# Mutations at the interface of a minibinder with a MarR-type protein

The target was a bacterial HTH marR-type domain-containing protein.

Target sequence: MASTKIYDYIERIAELQRSDSRRCTAKYGLQPVQLEVLHYLSICNQFSDTAKALTEYLGQTKGSVSQTLKVLENKGYLNKVADLDDGRITHLQVTDSARQLLQKAIPSPQFNAASTMLSEQKNIQIESSLRELLQALLGANNMKTFGVCCSCRYNVHRGGSDYYCQLLKLPLHEKAVELICKEHQLPAE

Starting minibinder: NKEEERMLASTYQEAEFELWREYYEAAGNASPEEQKEIRKRYKEIAKALKERYYEELEKIRRRQ

Structure prediction before any mutation:
């Protein structure tokens, strides 16, 4: 059955990535979840870079997330920056050291090697299929998508580099629409 | 006219977005002591930008 084979392939791929992640993070004194946090913060927009948004993304407890952030801050991999308008809001920002680490660790060298052996078209097909499956699984579990802004229900492309978010009622910079957002929702059908 | 107001609002929104991006980048690369001073400086710039927007908006509305 196709769904059983998909399930089995994903379990094997996840074990390979988990093993690879442990190998990579050992060099930097990190746990895999700590690397995942840094990655998320490096690709999320400025509305999604708070401890609350991160907690929702990871699906972990507030205490677990708080401890992870404390370790990463102590290691010099993230900084806390007060919001310009509302000082009660704290943004979590990866440091240059963290960005350099991420460039080497994600995707792993082994993953890049495997991906390079596939054609560009094959990689695009795999990405599309995995995105659709992920969205279906998130929906079945009533979880937020945290999808890329340019694919969001509320993103309006008004022409050229002019984008607008109907939810936040703000113009969006063209580079910001490439980032993931905690308020992302798929277009209605 | 309303087209002038819309263009002014769009220009202000772009300037505000770039100001906030500059602030977060500068503050994120700074020490805690420097972050306080950087935030104070950028708040003053943001205030001045908003005041200029309202001054220009008033001029447009008076011409109509």
């Amino acid at each position: 059955m196709a769904s059983t084979k998909i399930y089995d392939y994903i379990e094997r791929i996840a074990e390979l990535q988990r093993s690879d992640s442990r190998r990579c993070t050992a060099k930097y004194g990190l746990q895999p979840v700590q690397l995942e946090v840094l990655h998320y913060l490096s690709i999320c927009n400025q509305f999604s870079d708070t401890a609350k948004a991160l907690t929702e993304y990871l699906g972990q407890t507030k205490g677990s997330v708080s401890q992870t952030l404390k370790v990463l801050e102590n290691k010099g991999y993230l900084n806390k920056v007060a919001d310009l308008d509302d000082g009660r809001i704290t943004h979590l920002q990866v440091t240059d050291s963290a960005r350099q680490l991420l460039q080497k660790a994600i995707p792993s060298p082994q993953f890049n090697a495997a991906s390079t052996m596939l054609s560009e078209q094959k990689n695009i097909q795999i990405e599309s299929s995995l995105r659709e499956l992920l969205q279906a699984l998130l929906g079945a579990n009533n979880m937020k998508t945290f999808g890329v802004c340019c694919s969001c229900r509320y993103n309006v492309h008004r022409g050229g580099s002019d984008y607008y978010c109907q939810l936040l009622k703000l113009p969006l910079h063209e580079k910001a629409v490439e980032l993931i957002c905690k308020e992302h929702q798929l277009p209605a059908e | 006219n309303k087209e002038e107001e819309r263009m002014l609002a769009s220009t202000y929104q772009e300037a505000e977005f770039e100001l906030w991006r500059e602030y977060y980048e500068a503050a994120g690369n700074a020490s805690p002591e420097e972050q306080k001073e950087i935030r104070k400086r950028y708040k003053e710039i943001a205030k001045a930008l908003k005041e200029r927007y309202y001054e220009e908006l008033e001029k447009i509305r008076r011409r109509q």

Every structure and binding outcome described here was predicted by computation, not measured.

## Contacts with His173 and the target's 81–87 segment

The first mutant changed binder Phe17 to Leu and Glu18 to Lys in helix 1, and Gln35 to Glu in helix 2. Phe17 had rested against target His173, Glu18 had grazed it, and Gln35 had brushed target Lys80 and Val81. Owing to these mutations, the modelled complex weakened, so the starting design remained the reference, the best design so far. Glu35 hydrogen-bonded to the target's Ala82 backbone, but Leu17 only grazed target Pro171, Lys18 made no lasting contact, and binder Ala27 left target Val81. Losing the ring against His173 may have contributed.

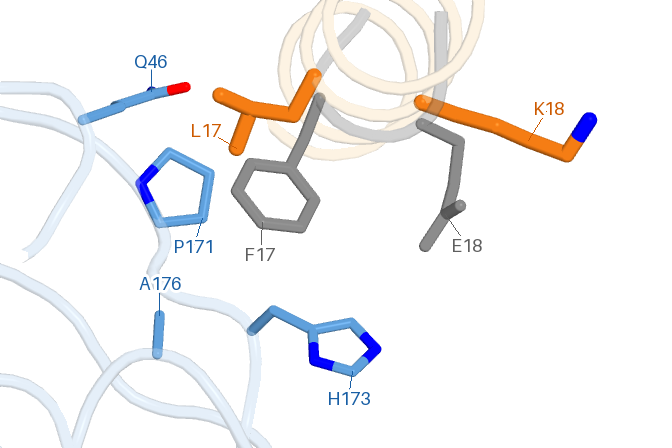
Phe17 to Leu and Glu18 to Lys near target Pro171 and His173, with old side chains gray, new ones orange and target residues blue. Each close-up shows one of several predicted models, with close polar atoms joined by dashes; the text counts only contacts that most of the models share.

Next came Tyr23 to Trp, Tyr24 to Glu and Ala27 to Met. All three helix 1 residues had touched target Val81. Tyr23 had also contacted the target's Leu84 and hydrogen-bonded to its Ala82 backbone, while Tyr24 had lain against its His91 and hydrogen-bonded to its Asp83. When these mutations were introduced, predicted binding declined sharply, and no reliable pose emerged. Both tyrosine hydroxyls were gone, and Glu24 might have repelled Asp83.

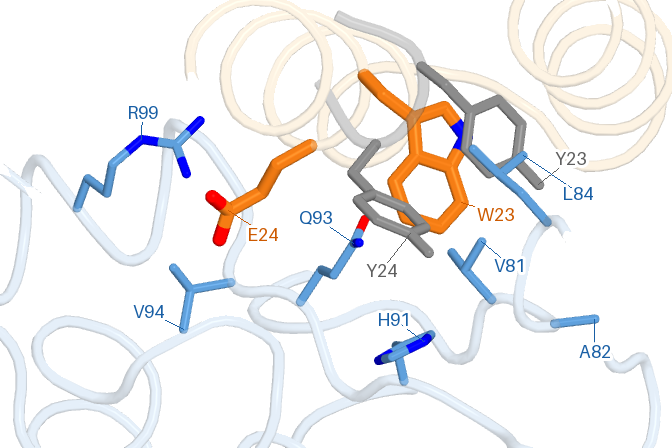
Tyr23 to Trp and Tyr24 to Glu beside target Val81, Leu84 and His91.

In helix 2, Arg39 to Lys was paired with Tyr42 to Phe. Both had leaned on target Leu84, and Arg39 had hydrogen-bonded to the backbone of target Asp83 and Leu84. Carrying this pair, the binder was predicted to interact far more weakly than the reference, and could not be placed with confidence. Lysine kept the charge but may have been unable to bridge two backbone groups as arginine's guanidinium can.

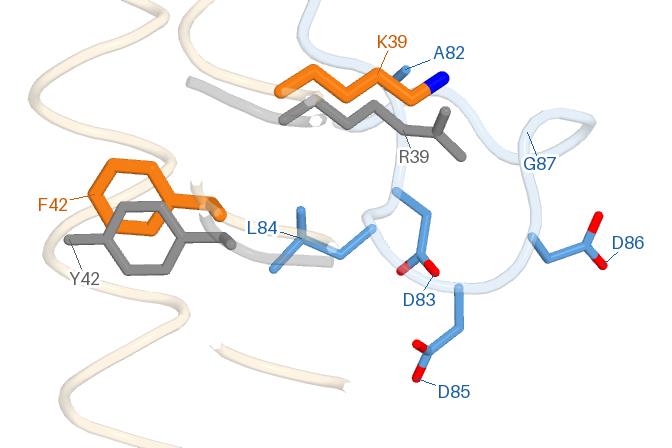
Arg39 to Lys and Tyr42 to Phe by target Asp83 and Leu84.

Tyr23 to Phe, Tyr24 to Thr and Ala27 to Lys revisited the trio around target Val81. Relative to the reference, computed binding deteriorated greatly, and the pose was uncertain. Phe23 lacked a hydroxyl and Thr24 was much shorter than tyrosine, so both hydrogen bonds were plausibly lost.

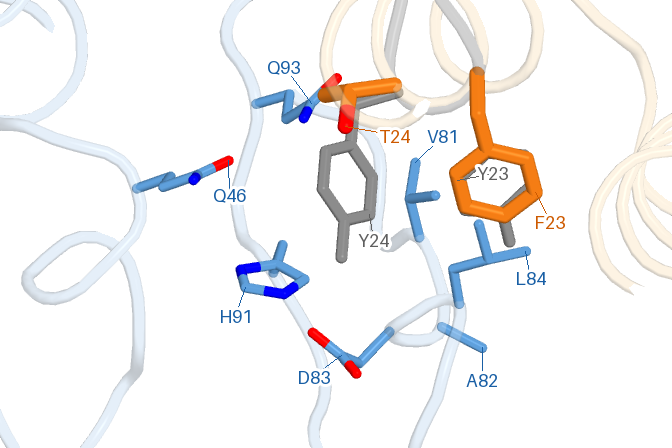
Tyr23 to Phe and Tyr24 to Thr near target Val81, Ala82 and Asp83.

Arg21 to Asn altered a helix 1 residue with no persistent target contact, while Arg39 to Gly removed the side chain holding the target's Asp83–Leu84 backbone. With these mutations, the predicted complex weakened and lacked a dependable pose. Gly39 was the likelier cause, since glycine offers no side-chain donor and tends to destabilize helices.

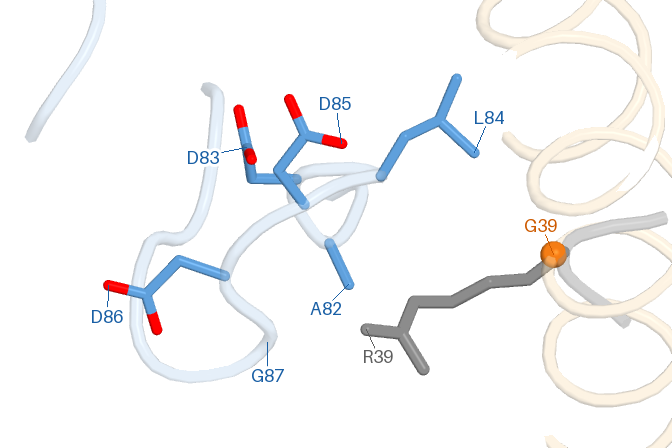
Arg39 to Gly opposite target Asp83 and Leu84.

Tyr24 to Phe and Arg39 to Tyr changed both residues that had hydrogen-bonded to target Asp83. Once they were introduced, modelled binding fell steeply, leaving no trustworthy arrangement. Aromatic bulk apparently could not replace the original polar groups.

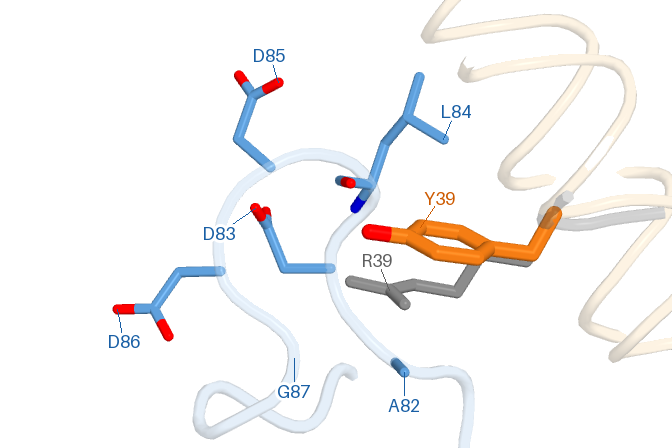
Arg39 to Tyr beside target Asp83, Leu84 and Asp85.

Another mutant combined Arg21 to Asn, away from the contacts, with Tyr23 to Ile and Tyr42 to Met, replacing two rings that had touched target Leu84. This binder's predicted interaction was much weaker than that of the reference, and its placement was unresolved. Hydrophobicity alone seemed insufficient, perhaps because Ile23 could not hydrogen-bond to target Ala82.

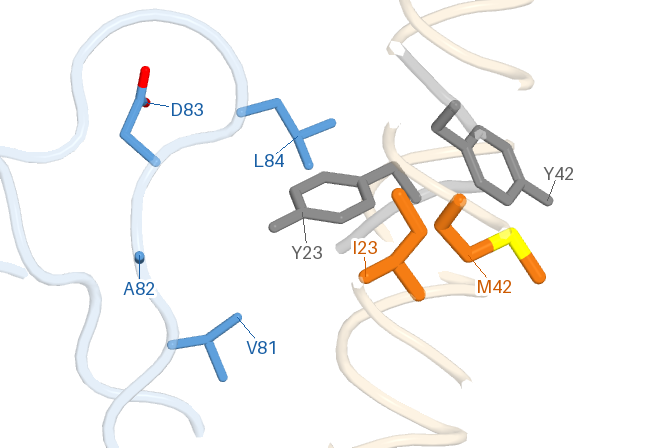
Tyr23 to Ile and Tyr42 to Met around target Val81, Ala82 and Leu84.

Phe17 to Asn, Arg39 to Lys and Tyr42 to Glu together altered the contacts with target His173, Asp83 and Leu84. Against the reference, computed binding deteriorated severely, with no credible pose. Besides removing two rings and the guanidinium, the mutations may have brought an unfavorable acid near the target's aspartate-rich loop.

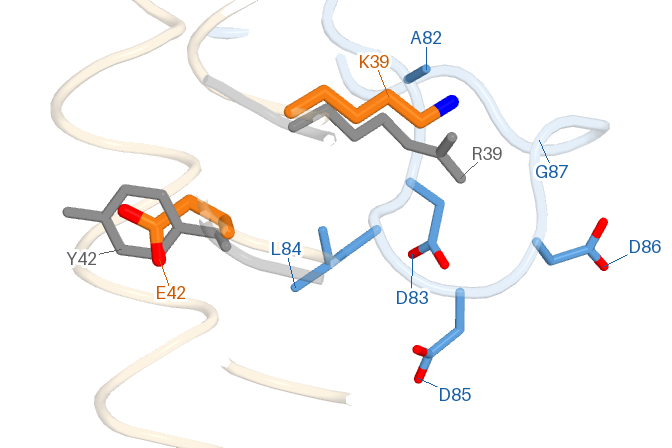
Arg39 to Lys and Tyr42 to Glu near target Asp83, Leu84 and Asp85.

Arg39 to Leu and Lys43 to Glu replaced two basic helix 2 residues that had rested on target Leu84. As a result, the modelled complex weakened greatly and could not be reliably positioned. Exchanging two positive charges for one negative charge probably suited target Asp83, Asp85 and Asp86 poorly. None of these mutants displaced the starting design.

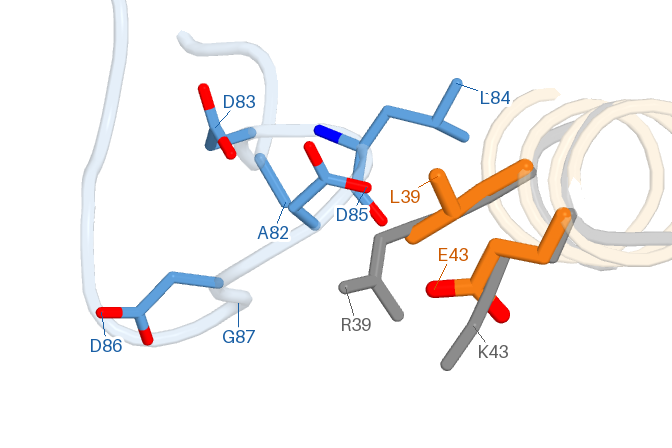
Arg39 to Leu and Lys43 to Glu facing the target loop from Asp83 to Gly87.

## Helix 1 along the target's C-terminal region

Phe17 to Tyr added a hydroxyl to the ring against target His173, and Lys59 to Glu changed a helix 2 residue outside the interface. When the pair was introduced, predicted binding improved, and this mutant became the reference. Tyr17 touched target Lys175 as well as His173, whereas Glu59 made no steady contact. Binder Ser10 and Gln13 gained hydrogen bonds to target Ser161 and Asp162, respectively. Binder Tyr24 reached target Gln93, although Ala27 left Val81. The longer side chain at 17 may have helped seat the helix, but it was not tested alone.

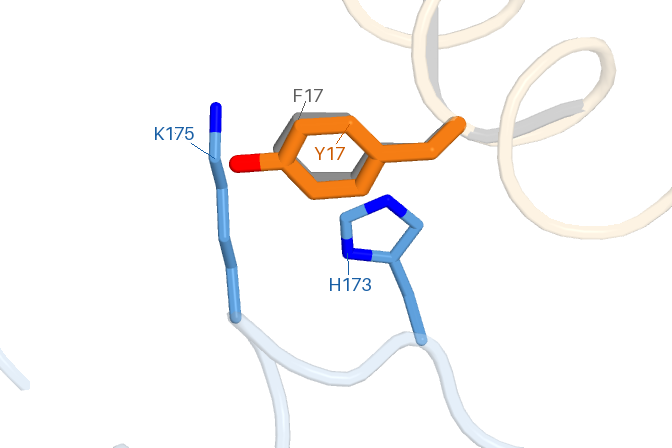
Phe17 to Tyr beside target His173 and Lys175.

Glu14 to Arg, Tyr17 to Phe and Tyr23 to Met followed. In the new reference, Glu14 had hydrogen-bonded to target His173, Tyr17 had lain beside it, and Tyr23 had kept its contacts around target Ala82. Carrying these mutations, the binder was predicted to bind far more weakly, without a well-defined pose. The starting design had accommodated Phe17, so the reversed charge at 14 or the loss of Tyr23 seemed more likely responsible.

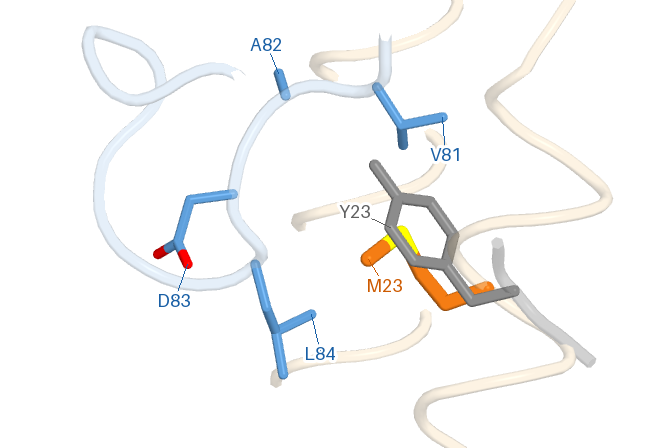
Tyr23 to Met near target Val81, Ala82 and Leu84.

Ala9 to Arg and Ser10 to Leu, early in helix 1, were combined with Pro32 to Gly in helix 2. Only Ser10 had held a steady contact, its hydrogen bond to target Ser161. Relative to the reference, computed binding improved, and all three were carried forward. Target Asp162 now lay against Leu10 and formed salt bridges with Arg9 and binder Arg6, which also hydrogen-bonded to the target's Gly159 backbone. Gly32 stayed out of contact. The charge pairing probably outweighed Arg9's proximity to target Arg158 and the loss of two contacts, binder Gln13 with Asp162 and binder Tyr42 with Leu84.

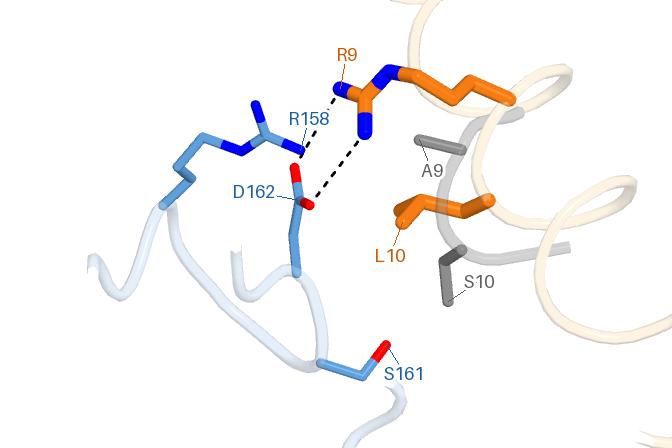
Ala9 to Arg and Ser10 to Leu by target Arg158, Ser161 and Asp162.

Arg6 to Asn and Leu10 to Thr altered two partners of target Asp162, while Glu14 to Tyr replaced the hydrogen-bond partner of target His173. Owing to these mutations, the predicted complex weakened greatly. Asn6 lost contact, Thr10 merely brushed target Ser161, and Tyr14 rested on His173 without a hydrogen bond. The shorter side chains at 6 and 10 presumably loosened this end of the helix.

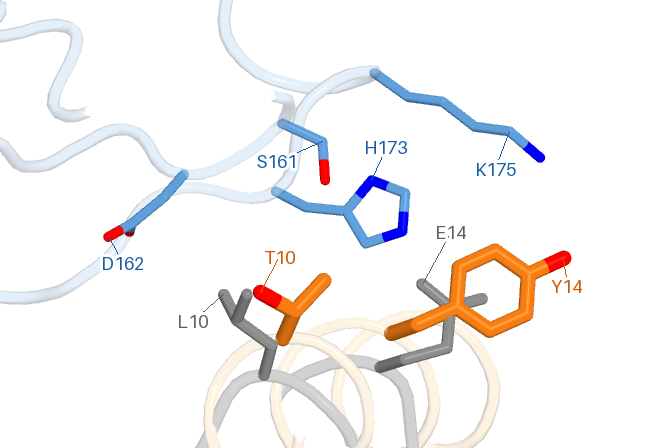
Leu10 to Thr and Glu14 to Tyr near target Ser161, Asp162 and His173.

Leu10 to Ile and Glu14 to Asp changed the same contacts with target Asp162 and His173. When they were introduced, modelled binding held roughly steady, and the reference was retained. Ile10 touched target Ser161 and Asp162, and Asp14 kept the hydrogen bond to His173, though close to the like-charged target Glu174. Binder Arg6 lost its salt bridge to Asp162, while binder Gln13 regained a hydrogen bond there. Similar chemistry apparently sufficed at both positions.

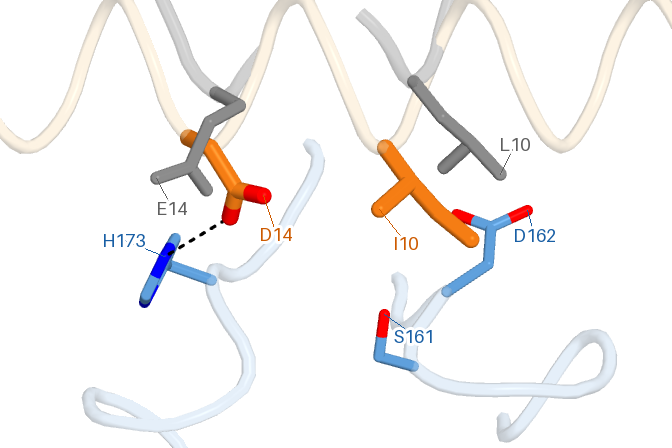
Leu10 to Ile and Glu14 to Asp beside target Ser161, Asp162 and His173.

## Around target Asp85 and the edge of the site

Trp20 to Arg in helix 1 was paired with Lys43 to Arg in helix 2. Trp20, initially against target Leu84 and Asp85, had shifted to target Gln46 in the reference, while Lys43 still touched Leu84. Carrying both arginines, the binder formed a stronger predicted interaction and became the reference. Both lay against Leu84, with Arg20 forming a salt bridge to Asp85 and Arg43 hydrogen-bonding to the backbone of Leu84 and Asp85. Arginine probably suited this loop by combining an aliphatic stem with a charged donor tip, though the two contributions were not separated.

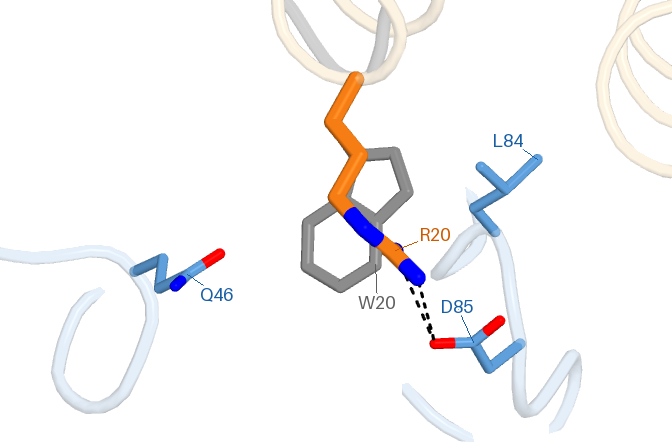
Trp20 to Arg near target Gln46, Leu84 and Asp85.

Tyr17 to Asn and Arg20 to Tyr replaced the ring on target His173 and the charged partner of target Asp85. Compared with the reference, computed binding deteriorated markedly. Asn17 hardly reached His173, and Tyr20 still touched target Leu84 but offered Asp85 only a neutral hydrogen bond. Both losses may have mattered.

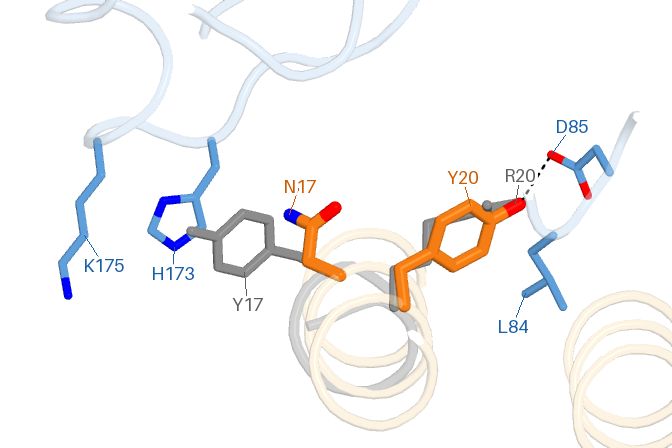
Tyr17 to Asn and Arg20 to Tyr by target His173, Leu84 and Asp85.

Glu25 to Tyr in helix 1 and Glu33 to Gly in helix 2 changed residues with no stable target contact. With these mutations, the modelled complex remained about as strong, and the reference stood. Tyr25 hydrogen-bonded to target Asp96 and touched it and Arg99, while Gly33 remained uninvolved. Binder Asn29 bonded to the Asp96 backbone, and binder Ala27 returned to target Val81. These added contacts did not explain the lack of gain.

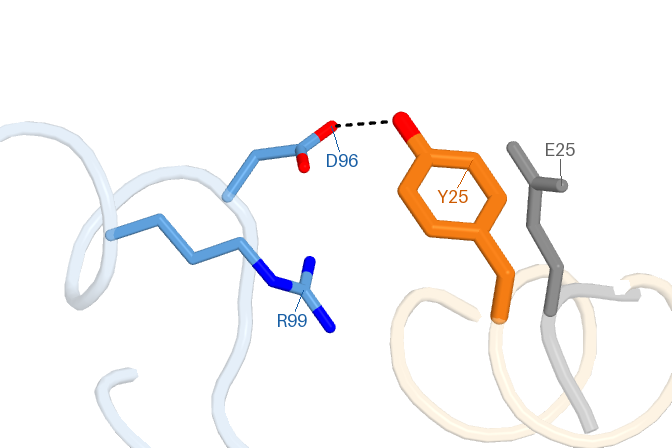
Glu25 to Tyr beside target Asp96 and Arg99.

## What the target asked of a binder

The best design carried Ala9 to Arg, Ser10 to Leu, Phe17 to Tyr, Trp20 to Arg, Pro32 to Gly, Lys43 to Arg and Lys59 to Glu. It was predicted to bind far better than the starting design, with a confidently modelled interface.

Final minibinder: NKEEERMLRLTYQEAEYELRREYYEAAGNASGEEQKEIRKRYREIAKALKERYYEELEEIRRRQ

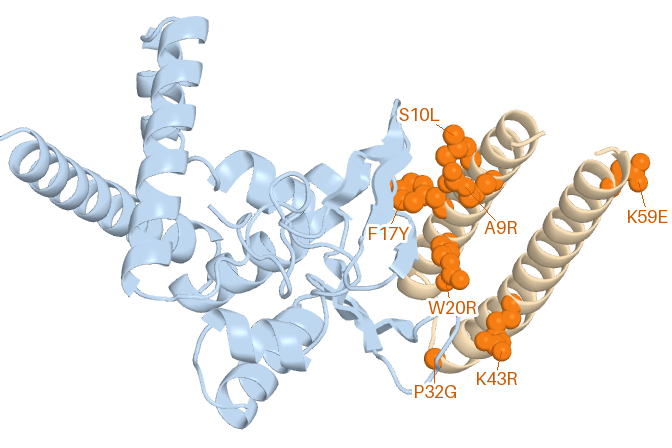
The final complex, with the target pale blue, the binder pale orange and side chains differing from the start as orange spheres.

Although mutations were always tested in combination, the predictions favored a consistent pattern. Around the target's Val81–Asp85 segment, they favored tyrosines at binder positions 23 and 24, which supplied both packing and hydrogen bonds, and arginines at 20, 39 and 43, which surrounded Leu84 and engaged Asp85 or the loop backbone. Facing target His173, they favored an aromatic ring at 17, tyrosine in the best design, and Glu or Asp at 14. Near target Asp162, they favored arginines at 6 and 9, with Leu or Ile at 10.

The predictions disfavored every mutant that replaced Tyr23, Tyr24 or Arg39, even conservatively. They also went against mutants that placed acids near the target's aspartate-rich loop or smaller, nonaromatic residues at 17, and extra contacts toward target Asp96 brought no clear predicted benefit.